# Shaping an antibody against GlcT

The target is the PRD domain of Staphylococcus aureus GlcT: IADDNVLQVIIDSLNFISNTAMNVDSKQLVVSLTDHIIFAYKRLKQNQVISNPFVMETMQLYSDAYHIAKQVIDQLNAALDVHFPEDEIGFIALHIASNTEDLSM

The starting antibody Fv, numbered sequentially along each chain: VH: EVQLVQSGAEVKKPGSSVKVSCKASGGPLKNYKYSWVRQAPGQGLEWMGAILPVLDKTNYAQKFQGRVTITADESTSTAYMELSSLRSEDTAVYYCARSLISGILLAYWGQGTLVTVSS VL: NFMLTQPHSVSESPGKTVTISCTRSSGEIKKGPVQWYQQRPGSAPTTVIYENDIRPSGVPDRFSGSIDSSSNSASLTISGLKTEDEADYYCQSQDSTLHPLVFGGGTKLTVL

Every structure and every effect on binding here comes from computation, not experiment.

## Step 1

Q: Light E51 pairs with target R43, light I54 touches target I1, F39 and K42, and light S96 and T97 meet target S51 and F54, respectively. If I introduce light E to W at position 51, I to Q at 54, S to I at 96 and T to I at 97, does binding go down?

A: Yes, predicted binding drops sharply. Light W51 hydrogen-bonds to target Q46 and Q48 but loses the salt bridge, one plausible cost among several.

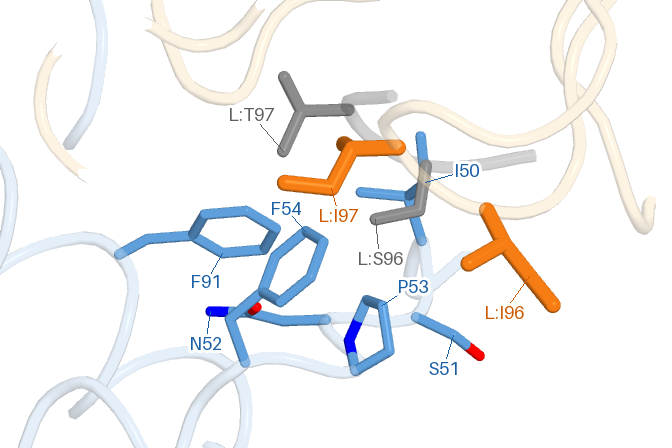
Light S to I at position 96 and T to I at 97 near target S51 and F54, with old side chains gray, new ones orange and target residues blue. Throughout, dashed lines are the polar contacts of just the one model drawn; a bond that most other predictions lack is treated as absent in the text.

## Step 2

Q: Heavy V54 touches target Y62 and S98, heavy I101 target L94 and H95, and light L98 target F54. With heavy V to I at position 54, heavy I to L at 101 and light L to Y at 98, does the binder hold on more tightly?

A: Seemingly not; its modelled grip loosens. The replacements add contacts with target L94 and P53, but heavy L55 leaves target Y62, perhaps through crowding.

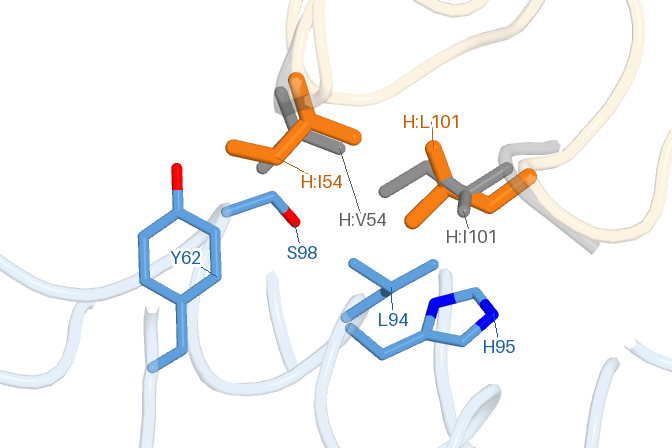
Heavy V to I at position 54 and I to L at 101, near target Y62 and L94.

## Step 3

Q: Heavy N31 bonds to target N99, light K30 and K31 lie by target Q48, and light I54 touches target K42. Does heavy N to K at position 31, with light K to G at 30, K to L at 31 and I to E at 54, favour binding or disfavour it?

A: Disfavours it, by prediction. Salt bridges form with target D25 and K42, but lost heavy-chain packing on target S32, I50 and H95 may outweigh them.

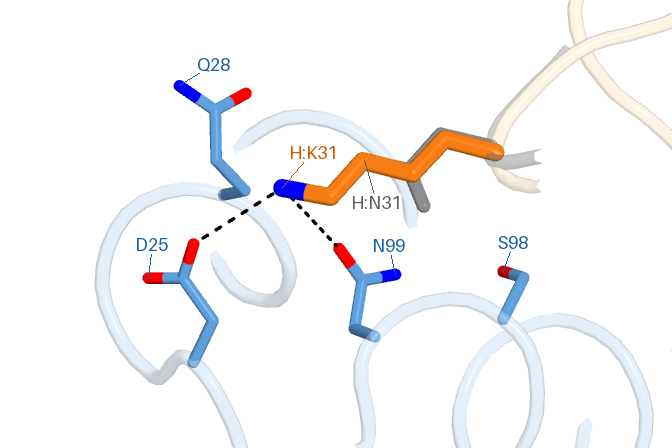
Heavy N to K at position 31, near target D25 and N99.

## Step 4

Q: Heavy L105 lacks a steady partner, light K30 and N52 bond to target Q48, and light H99 touches target P53. Could you assess whether heavy L to R at position 105, with light K to G at 30, N to D at 52 and H to K at 99, makes a better or worse binder?

A: A slightly worse binder, as computed. Light G30 and D52 engage target R43, perhaps too little to offset lost packing, including on target P53.

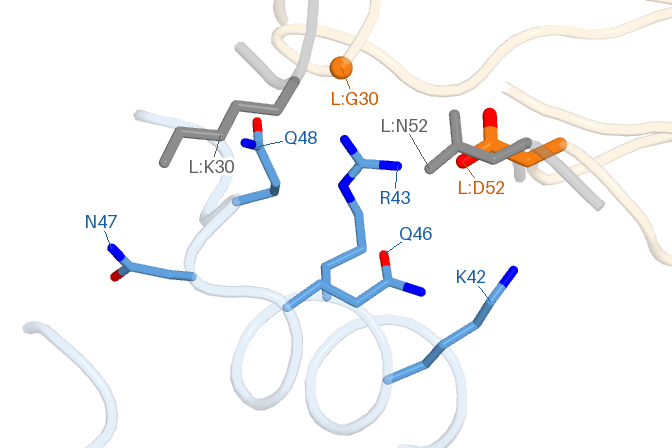
Light N to D at position 52 and K to G at 30, near target R43 and Q48.

## Step 5

Q: Heavy I104 rests on target I50, light K30 and N52 bond to target Q48, and light I54 touches target K42. If I introduce heavy I to T at position 104, with light K to G at 30, N to D at 52 and I to E at 54, does binding go down?

A: No, it is predicted to hold steady. The new acids pair with target R43 and K42, while heavy T104 loses target I50. These effects may cancel.

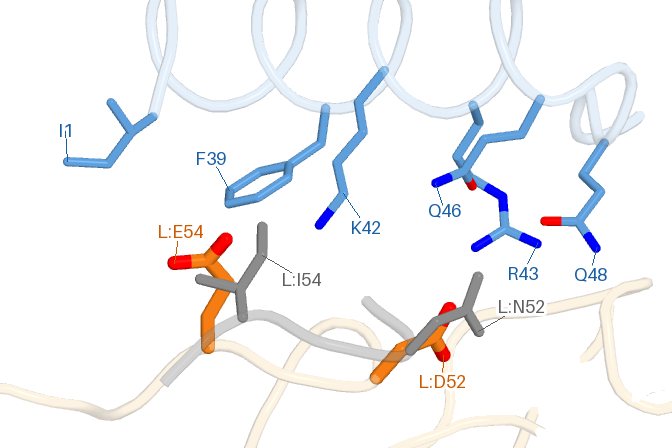
Light I to E at position 54 and N to D at 52, near target K42 and R43.

## Step 6

Q: Heavy V54 touches target Y62, heavy K57 pairs with target E57, and light E51 with target R43. With heavy V to F at position 54, heavy K to L at 57 and light E to W at 51, is the grip tighter?

A: Seemingly not; the predicted grip loosens greatly. The complex cannot be placed reliably, so contacts offer no explanation. Added bulk and lost charges are suspects.

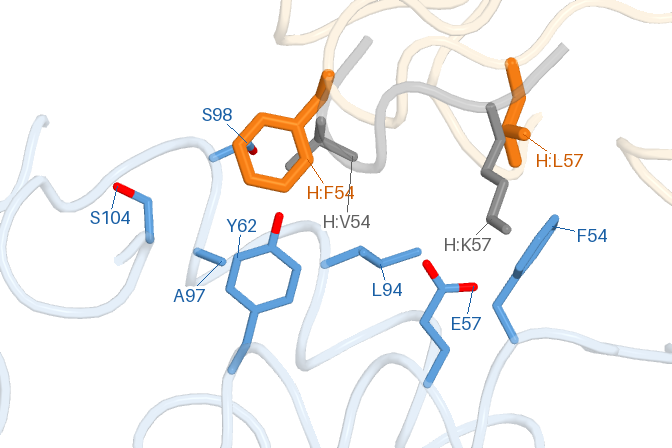
Heavy V to F at position 54 and K to L at 57, with target E57 and Y62.

## Step 7

Q: Heavy L100 touches target S32, while light K30, N52 and I54 face target Q48 or K42. Does heavy L to S at position 100, with light K to G at 30, N to D at 52 and I to E at 54, favour binding or disfavour it?

A: Favours it, by prediction, and this becomes the running best. Light D52 and E54 complement the positive target R43 and K42, while heavy S100 has no stable contact. Step 5 shares these light replacements, so shrinking heavy L100 seems preferable to shrinking heavy I104.

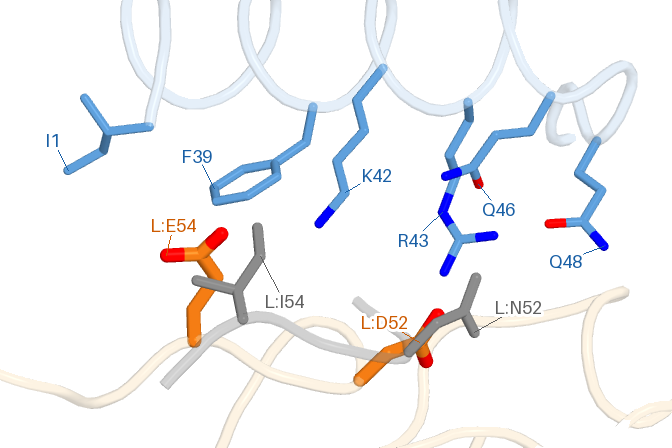
Light I to E at position 54 and N to D at 52, near target F39, K42 and R43.

## Step 8

Q: Heavy P28 has no lasting target contact. Does heavy P to Y at position 28 make a better or worse binder?

A: Neither; predicted binding stays comparable, and proline remains. The tyrosine reaches target E101 and M105, but this possibly peripheral contact seems to add little.

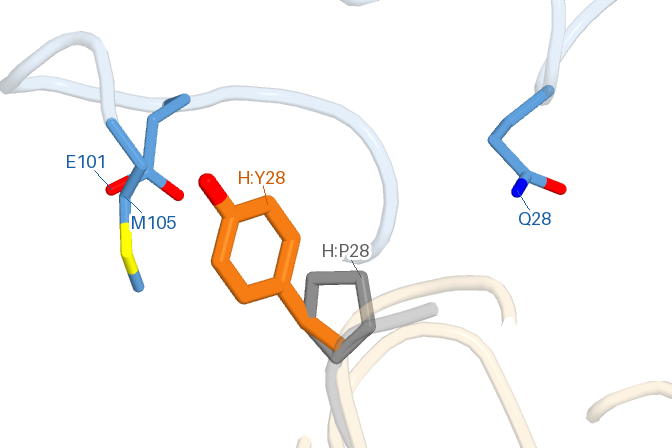
Heavy P to Y at position 28, near target E101 and M105.

## Step 9

Q: Heavy K57 meets target F54 and E57, heavy G103 lacks a steady partner, and light G32 grazes target R43. If I introduce heavy K to M at position 57, heavy G to S at 103 and light G to N at 32, does binding go down?

A: No, predicted binding goes up, and all three join the running best. Heavy M57 lies against target F54 and E57, and heavy S103 brushes target I50. Light N32 hydrogen-bonds to the backbone of target V49, possibly anchoring that loop.

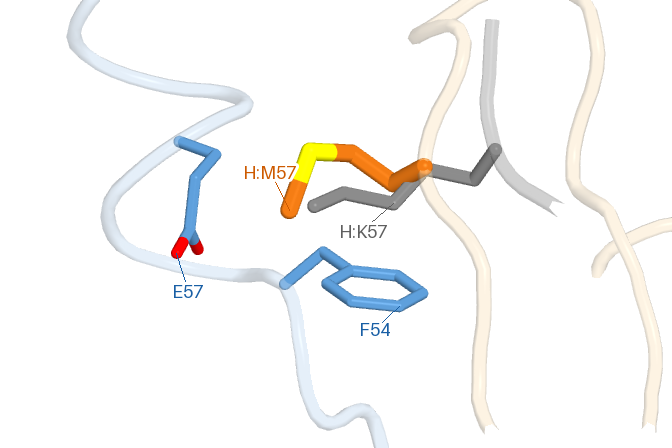
Heavy K to M at position 57, near target F54 and E57.

## Step 10

Q: Heavy L52 touches target F54 and L94. With heavy L to Y at position 52, does the binder hold on more tightly?

A: Seemingly yes, slightly, as modelled, and the running best takes the tyrosine. It keeps both contacts and adds target P53, so a broad ring probably covers this nonpolar patch better.

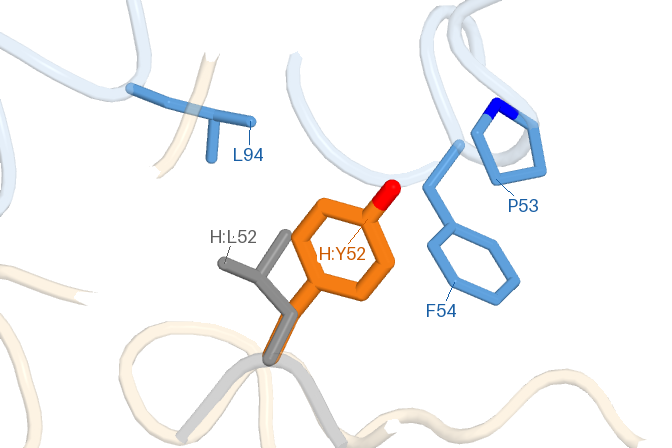
Heavy L to Y at position 52, near target P53, F54 and L94.

## Step 11

Q: Light Q94 hydrogen-bonds to the backbone and side chain of target S51. Does light Q to N at position 94 favour binding or disfavour it?

A: Disfavours it, as computed. Asparagine only grazes target I50; the shorter side chain probably leaves its amide out of reach of target S51.

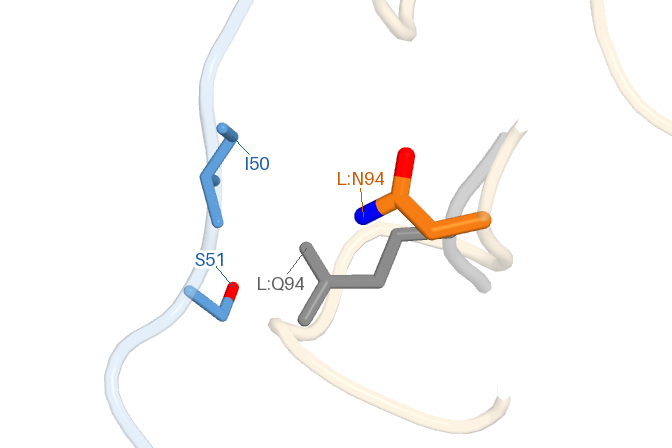
Light Q to N at position 94, near target I50 and S51.

## Step 12

Q: Starting again from light Q94 bonded to target S51, would you expect light Q to L at position 94 to make a better or worse binder?

A: Neither; it is predicted to be comparable, and glutamine stays. Leucine settles against target I50, so nonpolar packing may compensate for the missing hydrogen bonds.

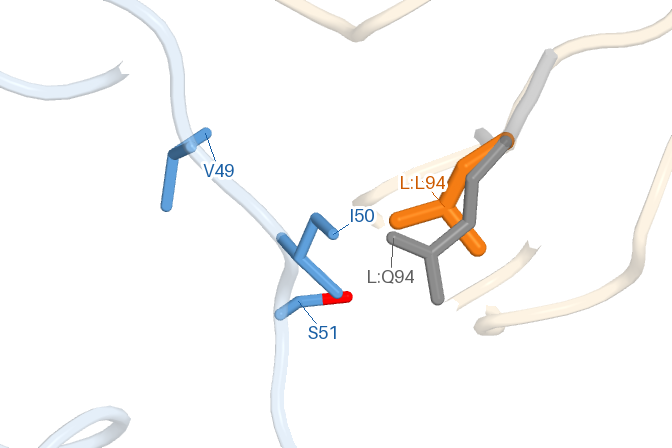
Light Q to L at position 94, near target I50 and S51.

## Step 13

Q: Heavy M57 touches target F54 and E57. If I introduce heavy M to K at position 57, does binding go down?

A: No, modelled binding holds steady, and methionine stays. Lysine touches the same residues, suggesting that the gain in step 9 owes more to heavy S103, light N32 or both.

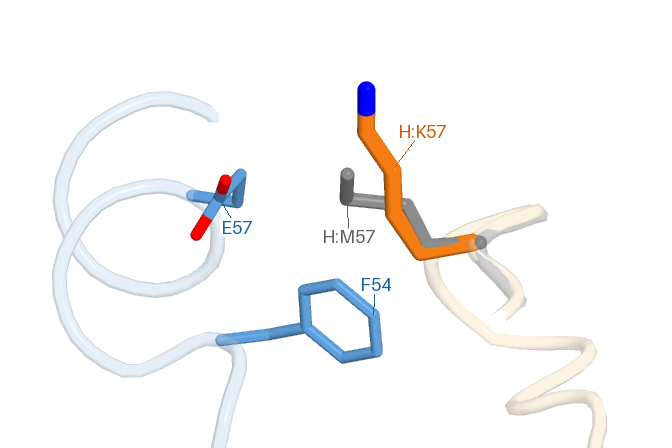
Heavy M to K at position 57, near target F54 and E57.

## Step 14

Q: Heavy K30 grazes target S98 and heavy T58 target F54; light N32 bonds to target V49 and light E54 pairs with target K42. With heavy K to I at position 30 and T to F at 58, plus light N to M at 32 and E to L at 54, is the grip tighter?

A: Seemingly not; the predicted grip is far looser. No dependable arrangement emerges, so blaming the lost polar groups remains a guess.

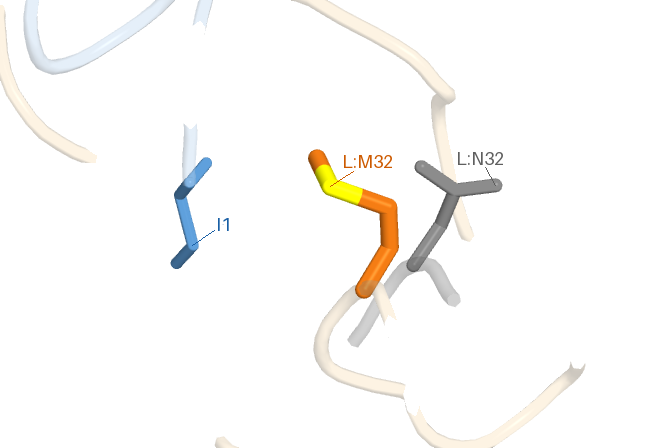
Light N to M at position 32 and target I1, with the old binder overlaid on the new pose.

## Step 15

Q: Heavy V54 sits against target Y62, A97 and S98, light N32 bonds to target V49, and light P33 touches target R43, Q48 and I50. Does heavy V to Y at position 54, with light N to Y at 32 and P to Q at 33, favour binding or disfavour it?

A: Strongly disfavours it, by prediction. All three still touch the target, but heavy Y52 loses target P53, and heavy L55 loses target T58 and Y62. Larger side chains may displace their neighbours.

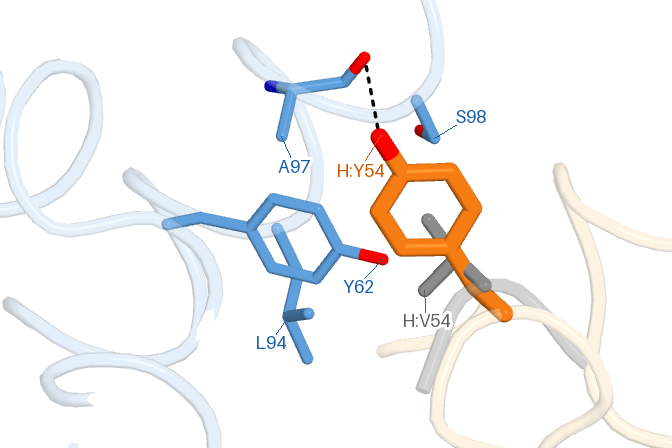
Heavy V to Y at position 54, near target Y62, A97 and S98.

## Step 16

Q: Heavy Y52 and light H99 touch target P53, light K31 target V49, and light Q94 target S51. Does heavy Y to L at position 52, with light K to R at 31, Q to L at 94 and H to G at 99, make a better or worse binder?

A: A slightly worse binder, as modelled. Light R31 bonds to target N47, but lost contacts with target S51 and P53 probably cost more.

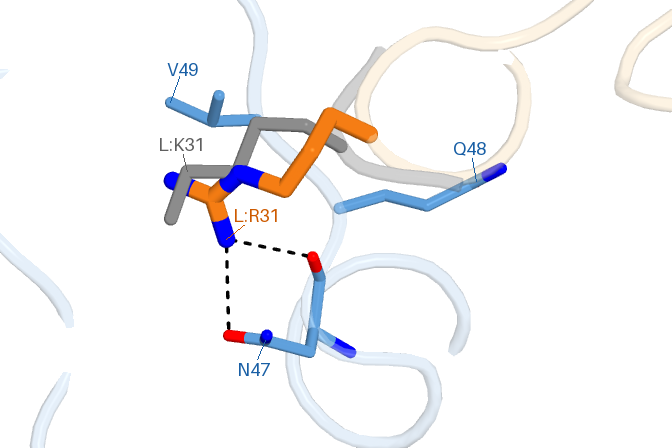
Light K to R at position 31, near target N47 and V49.

## Step 17

Q: Heavy T58 grazes target F54, while light Q94 and H99 bond to target S51. If I introduce heavy T to A at position 58, with light Q to E at 94 and H to G at 99, does binding go down?

A: No, predicted binding holds steady, and the running best stands. Light E94 retains the bonds to target S51, probably because glutamate matches glutamine's reach.

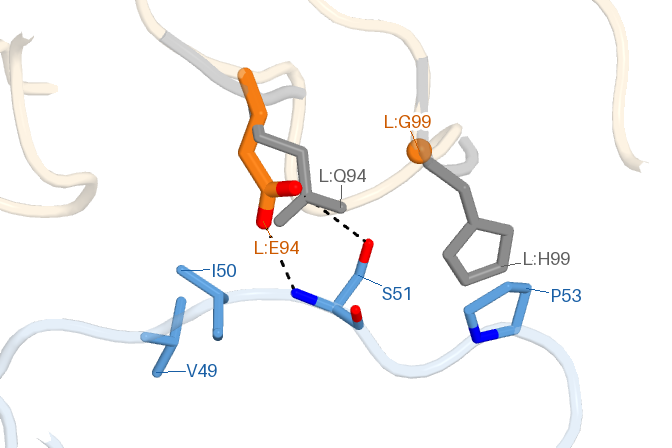
Light Q to E at position 94 and H to G at 99, near target S51 and P53.

## What this target wants

The overall best carries the replacements from steps 7, 9 and 10, and is predicted to bind far better than the start: VH: EVQLVQSGAEVKKPGSSVKVSCKASGGPLKNYKYSWVRQAPGQGLEWMGAIYPVLDMTNYAQKFQGRVTITADESTSTAYMELSSLRSEDTAVYYCARSSISSILLAYWGQGTLVTVSS VL: NFMLTQPHSVSESPGKTVTISCTRSSGEIGKNPVQWYQQRPGSAPTTVIYEDDERPSGVPDRFSGSIDSSSNSASLTISGLKTEDEADYYCQSQDSTLHPLVFGGGTKLTVL

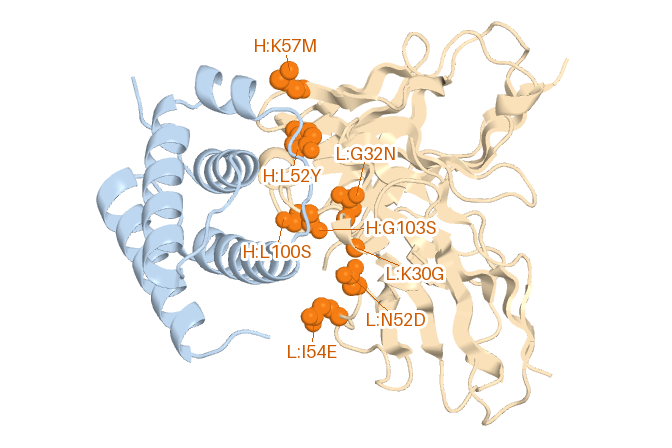
The final complex, with the target pale blue, the binder pale orange and side chains differing from the start as orange spheres.

The predictions favour nonpolar cover over target P53, F54, Y62 and L94: an aromatic ring at heavy 52, a compact valine at heavy 54, and aliphatic side chains at heavy 55 and 101. Heavy 57 accepts methionine or lysine.

Near target K42 and R43, they favour acids at light 51 through 54. Along the target loop from Q48 to S51, they favour hydrogen bonds from light 30 through 32, beside light P33. Light 94 needs either the reach to bond to target S51 or a nonpolar surface for target I50.

They argue against asparagine at light 94. Less certainly, since these replacements come in groups, they also argue against enlarging heavy V54 or putting bulky side chains in place of light N32 or E51.